# Nanobody design against a Flavobacterium recombinase domain-containing protein

Target, a recombinase domain-containing protein from Flavobacterium: MITARQRNKMKKVFKTGYSKDVQKLLAEKAIWNKKGMPFSNSYITHVFNGRNTNNDIEEAIIELYQKRLYEETKITLRRKEIFGKKQKTDRIRKN

Starting nanobody, numbered sequentially: QVQLVESGGALVQPGGSLRLSCAASGFDLSTYSLRWYRQAPGKEREWVAGISGKLGATSYEDSVEGRFTISRDDARNTVYLQMNSLKPEDTAVYYCAALKFTEGDDWLDYWGQGTQVTVSS

Structure prediction before any mutation:
């Protein structure tokens, strides 16, 4: 289950439309609801908000978060190289 | 014209095997997610197995996992369902379906006409 602490952390990285990206990720893995159809954006949002529990969706949300965090880290490091701004350690990897 | 045609359904004894085929025409199979469904007499149609279009990832309904295998041959534009260790409970009309995402939350699906599988001693 996604906890409130985990959700608050992921919100800092997620942008509008994250549920569509999660939906696509699940479809690429052939992970569908019990009727063999894609999970709806609203159901994915309910899992993110802790209203529902679904291990496959939760893992896909975490995978998307890791991808977005990696992208944010790359942006921060480039800004530091250009402008000398605050550093961030690169503790989460890939793909 | 998108068309799906199933074949391979037959009468078999319990413990037997069958291979179902679903031939697609009018579209590139690799751009669609393909699925097998089944409908037993007096029951609702239920999902059995699926294979994703791009990555070829597979998934199975719990009661068939380990016994059924979905695969596809993109060169032949065909998806298969290998059914092993068949049980009387597997008796049903089996349908092939192709699904394509559209914009938003909608998707298009196409269905074949079905092929009968009967497992009986």

All structures and binding changes here were computed predictions, not laboratory measurements.

## 1. L34V/R35Y

Predicted affinity for mutant L34V/R35Y was down from the starting design. In the binder's CDR1, R35 had rested against target W32 and hydrogen-bonded to the backbone of target G36, while L34 only grazed W32. The mutant could not be placed reliably, so neither substitution could be singled out.

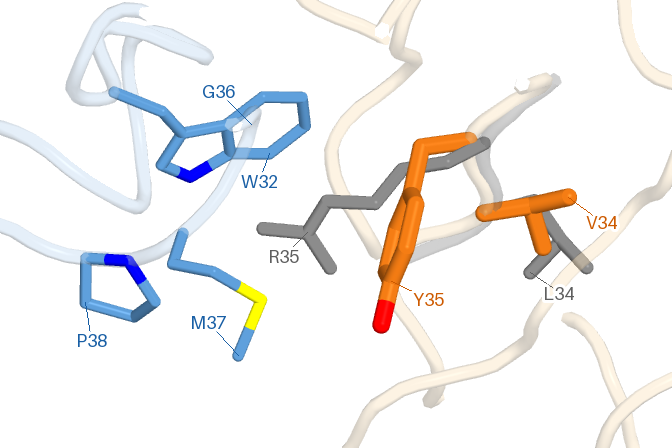
L34V/R35Y overlaid on the earlier pose, with old side chains gray, new ones orange, and target W32, G36, M37 and P38 blue. Dashes in these pictures mark polar contacts in a single prediction; a bond that most other predictions lack is treated as absent in the text.

## 2. L55R/W107Y

For the L55R/W107Y mutant, predicted binding persisted about unchanged. In CDR2, binder L55 had leaned on target E28, but arginine found no stable partner despite its complementary charge. In CDR3, tyrosine preserved the contacts of W107 with target M37 and P38, suggesting that a smaller ring could serve. The starting design was kept.

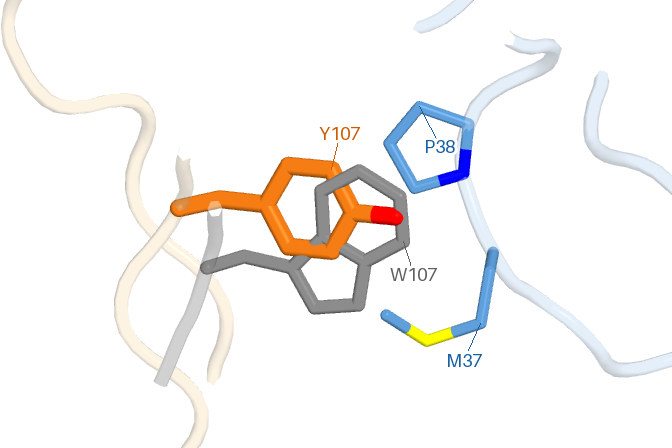
W107Y beside target M37 and P38.

## 3. S52K/S59V

Binding was modelled for S52K/S59V, and the result was a loss relative to the best design so far. Both CDR2 serines had hydrogen-bonded to the target backbone, S52 at E28 and S59 at A30. Valine lacks a hydroxyl and lysine is much longer, so both bonds may have been lost, although the new pose was uncertain.

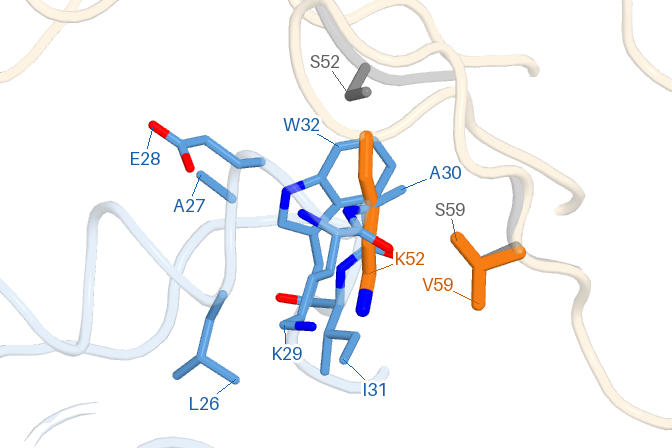
S52K/S59V overlaid on the earlier pose, near target E28, K29 and A30.

## 4. L55G/A57P

Mutant L55G/A57P registered a drop in predicted affinity. Binder L55 and A57 had lain against target E28 and K29, at the end of a helix. Glycine removes a side chain and proline restricts the backbone, so either could have disturbed CDR2, but no dependable structure showed this.

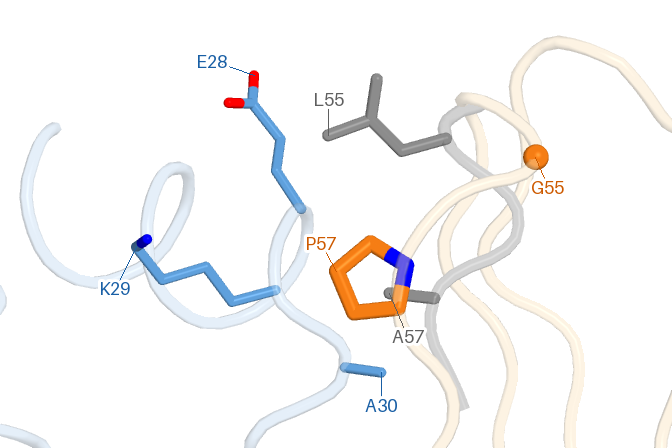
L55G/A57P beside target E28, K29 and A30.

## 5. R35K/L99T

For R35K/L99T, binding was expected to stay about the same. Lysine retained the positive charge of binder R35, while threonine shortened the CDR3 side chain that had touched target M37 and P38. With no trustworthy pose, contacts could not explain this tolerance, and neither substitution was kept.

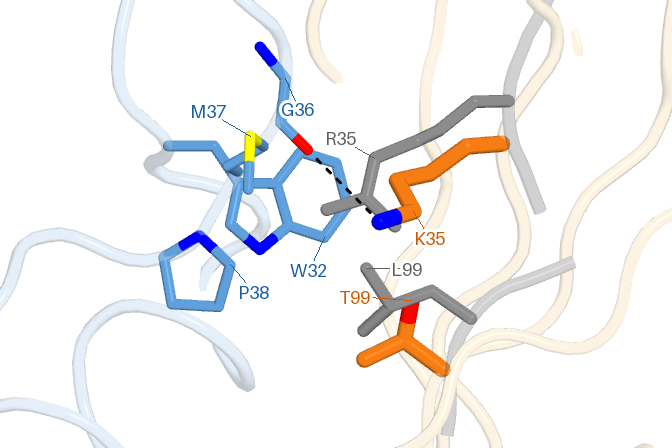
R35K/L99T beside target W32, G36, M37 and P38.

## 6. S59F

When binding was computed for S59F, the result was a loss. Binder S59 had sat against target A30 and bonded to its backbone. The mutant's placement was unclear, but this single substitution suggested that the site preferred a small hydroxyl-bearing residue to a bulky ring.

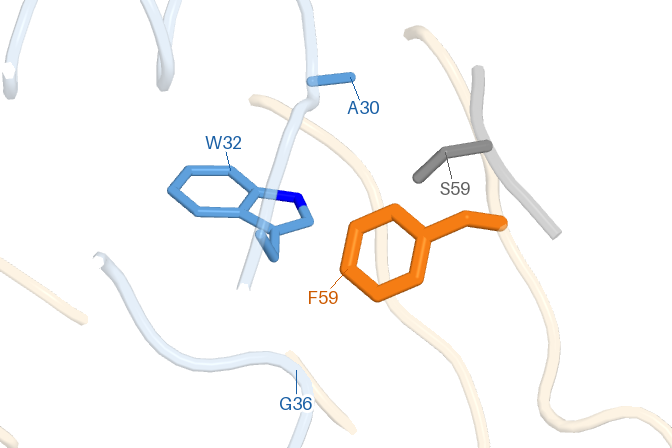
S59F beside target A30, W32 and G36.

## 7. R35F/T58M

Predicted affinity for mutant R35F/T58M went down. Phenylalanine could not donate the hydrogen bond that binder R35 had made to target G36, and binder T58 had only brushed target A30. Without a reliable pose, the cause remained open.

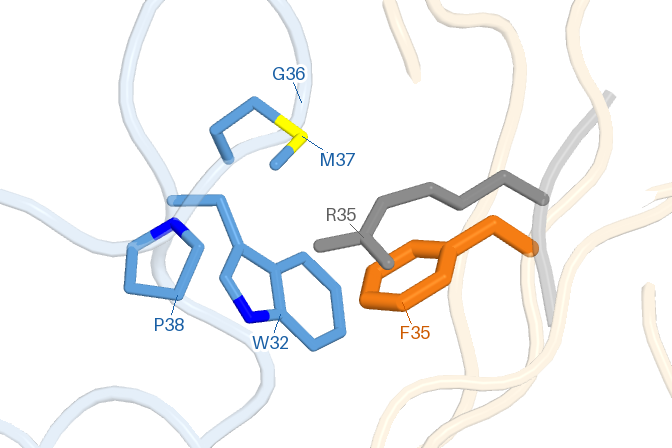
R35F beside target W32, G36, M37 and P38.

## 8. D105T/W107L

For D105T/W107L, binding was predicted to deteriorate. In CDR3, D105 had hydrogen-bonded to target N41, and W107 had covered target M37 and P38. Losing either the carboxylate or the broad aromatic face might have mattered, but the modelled complex was too uncertain to tell.

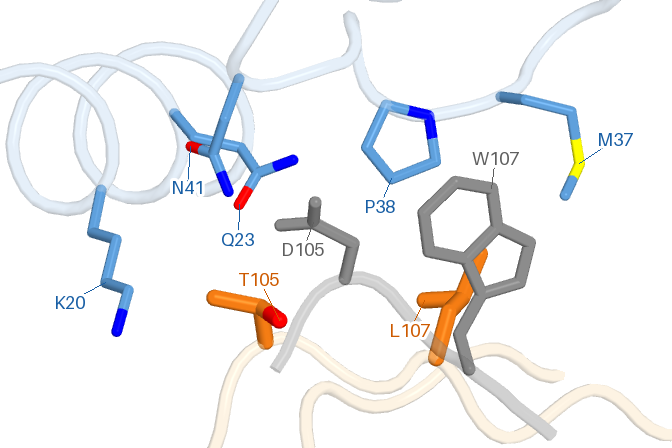
D105T/W107L near target K20, M37, P38 and N41.

## 9. L55Y/F101V

Binding was examined for L55Y/F101V, and the prediction was a loss. Binder F101 in CDR3 had spanned target A27 and P38, a reach that valine probably lacked. Tyrosine also added bulk where binder L55 had met target E28. No clear pose emerged to separate these effects.

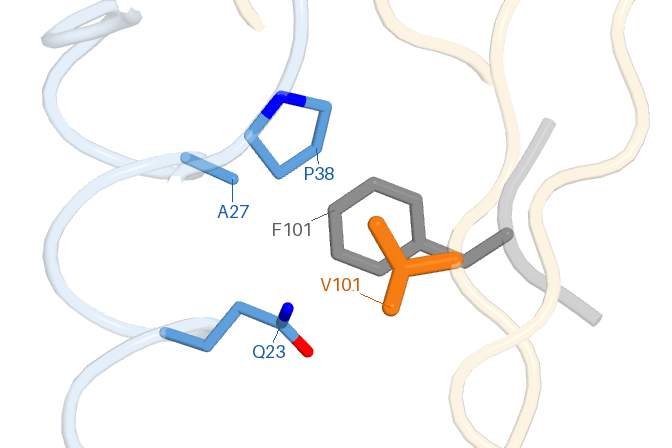
F101V beside target Q23, A27 and P38.

## 10. S52E/A57E

Mutant S52E/A57E came out lower in computed affinity. Binder S52 had bonded to the backbone of target E28, and binder A57 had touched target K29. Two long acidic side chains may have crowded this helix end or been repelled by E28, though their placement was unresolved.

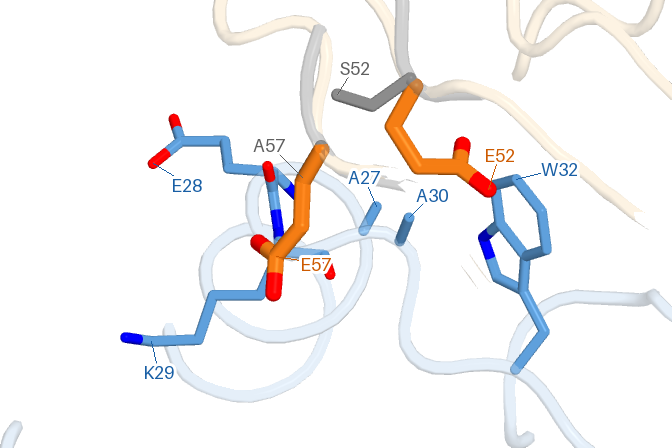
S52E/A57E overlaid on the earlier pose, near target E28 and K29.

## 11. R35V/A57D

For R35V/A57D, modelled binding deteriorated, and no pose was convincing. Valine was perhaps too short to replace binder R35 against target W32. Aspartate at binder position 57 might have paired with target K29, but any such attraction did not rescue the mutant.

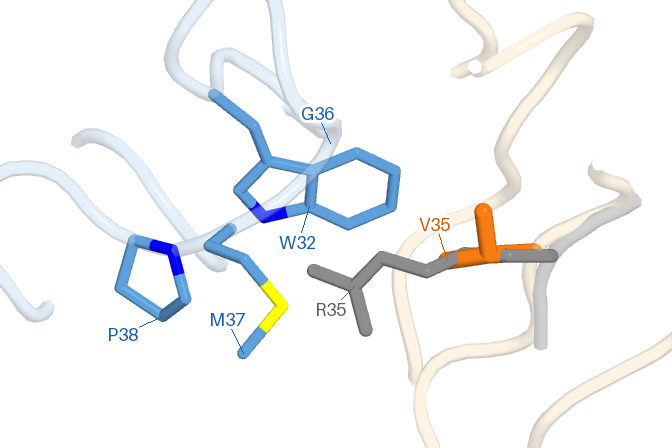
R35V overlaid on the earlier pose, near target W32 and G36.

## 12. S52D/S59I

Binding was modelled for S52D/S59I, and it fell below the best design so far, still the starting nanobody. The binder again lost the hydroxyls that had bonded to the backbone of target E28 and A30. Neither new side chain normally donates a hydrogen bond, a plausible cause that the uncertain structure could not confirm.

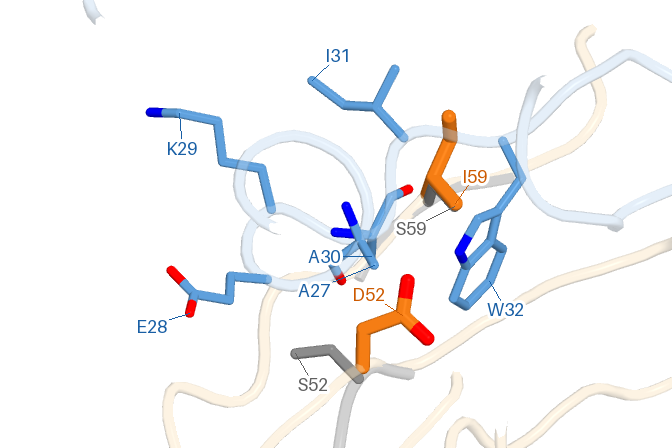
S52D/S59I overlaid on the earlier pose, near target E28, A30 and W32.

## 13. R35H

Predicted affinity for mutant R35H was up, making it the best design so far. Histidine stayed against target W32 but gave up the bond to target G36. Binder L99 and W107 also lost their packing with target P38, as did binder F101 with target A27. These losses did not explain the gain. A compact polar ring may have suited W32 better than arginine, or than the larger rings tried earlier alongside other substitutions.

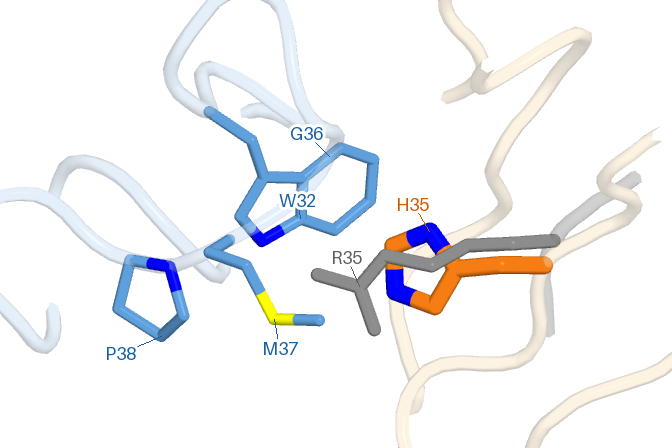
R35H beside target W32, G36, M37 and P38.

## 14. G50D

For G50D, added to R35H, binding was predicted to deteriorate sharply. Binder G50 in CDR2 had made only glancing contact with target W32. No reliable pose was found, but aspartate may have forced bulk and an unpaired charge into the space beside that ring. Glycine was retained.

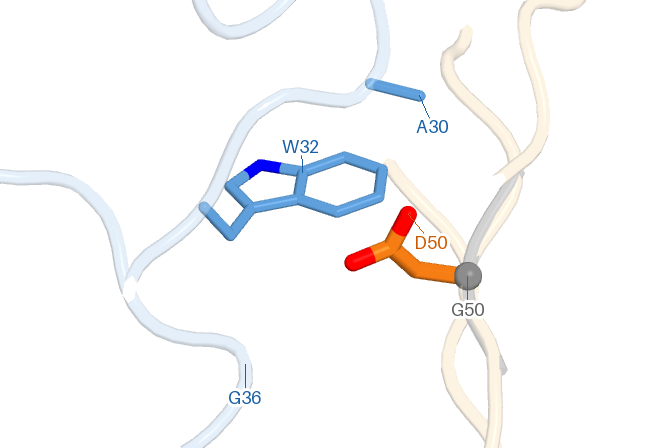
G50D overlaid on the earlier pose, near target A30, W32 and G36.

## 15. T31D/D105E

Binding was computed for T31D/D105E, and the result was a gain over the best design so far. Binder position 31 in CDR1 had no lasting target contact before or after. In the R35H design, binder D105 had touched target S40 and hydrogen-bonded to target N41, including its backbone, whereas E105 only skimmed target K20 and N41.

Elsewhere, binder F101 gained packing against target K24 and A27, and the backbone of binder T102 bonded to target K20. CDR3 may thus have settled closer to that helix. Neither substitution was tested alone, and both were carried forward.

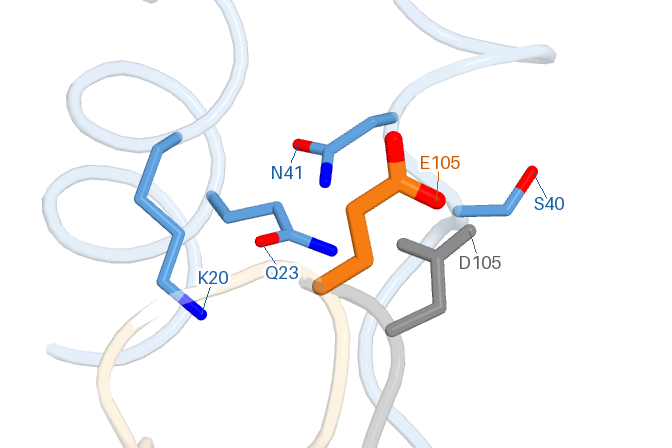
D105E beside target K20, Q23, S40 and N41.

## 16. L55T/D109L

Mutant L55T/D109L registered a rise in predicted affinity. Binder T55 still lay against target E28 and added a hydrogen bond to its backbone, while binder S52 lost its own. In CDR3, D109 had lacked a steady partner, but L109 met target M37, a natural hydrophobic pairing. Binder W107 and W111 lost contact with M37, and the backbone of binder D106 gained a bond to target K20. Either substitution could have driven the gain, and both were kept.

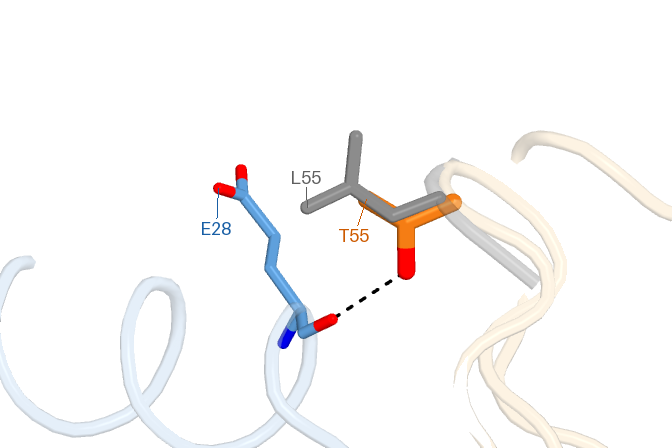
L55T beside target E28.

## 17. S33Y/W107Y

For S33Y/W107Y, binding was expected to weaken, and the mutant was set aside. Binder Y33 in CDR1 kept serine's contact with target W32 and also reached target A27. Binder Y107 touched target M37 as well as P38. The added contacts did not explain the loss. Since W107Y had appeared in a neutral pair earlier, S33Y was the likelier cause, although the background differed.

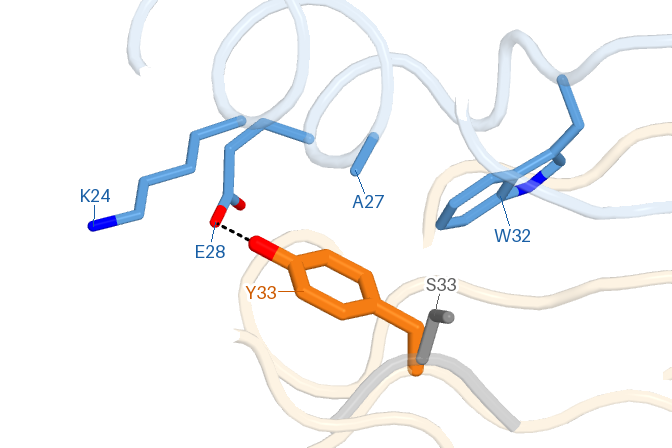
S33Y beside target K24, A27, E28 and W32.

## The final design and the target's preferences

The best design overall was mutant 16, carrying T31D/R35H/L55T/D105E/D109L. It was predicted to bind far better than the starting nanobody, with moderate confidence in the modelled interface.

Final sequence: QVQLVESGGALVQPGGSLRLSCAASGFDLSDYSLHWYRQAPGKEREWVAGISGKTGATSYEDSVEGRFTISRDDARNTVYLQMNSLKPEDTAVYYCAALKFTEGEDWLLYWGQGTQVTVSS

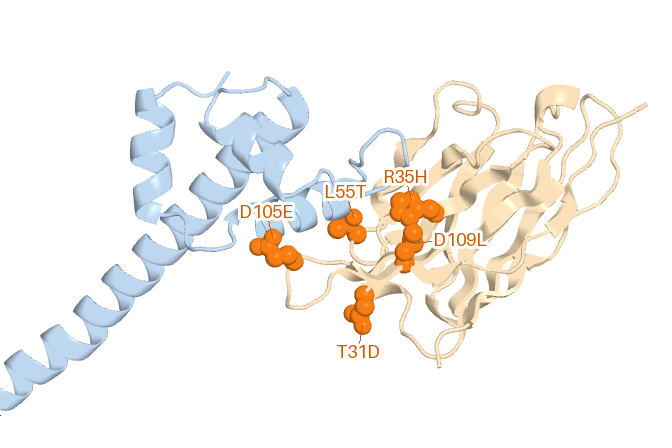
The final complex, with the target pale blue, the binder pale orange and the substituted side chains as orange spheres.

The predictions favored a binder that held both the target loop from A30 to P38 and the preceding helix. Binder S33, H35 and framework W47 surrounded target W32, while framework Y37 bonded to the backbone of target K35. Histidine at binder position 35 was the only improvement isolated by a single substitution.

Along target E28 to A30, the favored binder residues were mostly small: S52, T55, A57 and S59, with T55 and S59 bonding to the target backbone. Binder K54 added a salt bridge to target E28. In CDR3, aromatic F101 lay between the target helix and P38, hydrophobic L99, W107 and L109 covered target M37 and P38, and the backbones of T102, G104 and D106 engaged target K20.

The predictions most strongly disfavored aspartate in place of binder G50, and also disfavored phenylalanine at 59. Paired substitutions argued, less directly, against charge at binder position 52, acids or proline at 57, branched hydrophobic residues at 59, tyrosine at 33, tyrosine, phenylalanine or valine at 35, and loss of the aromatic rings at 101 and 107.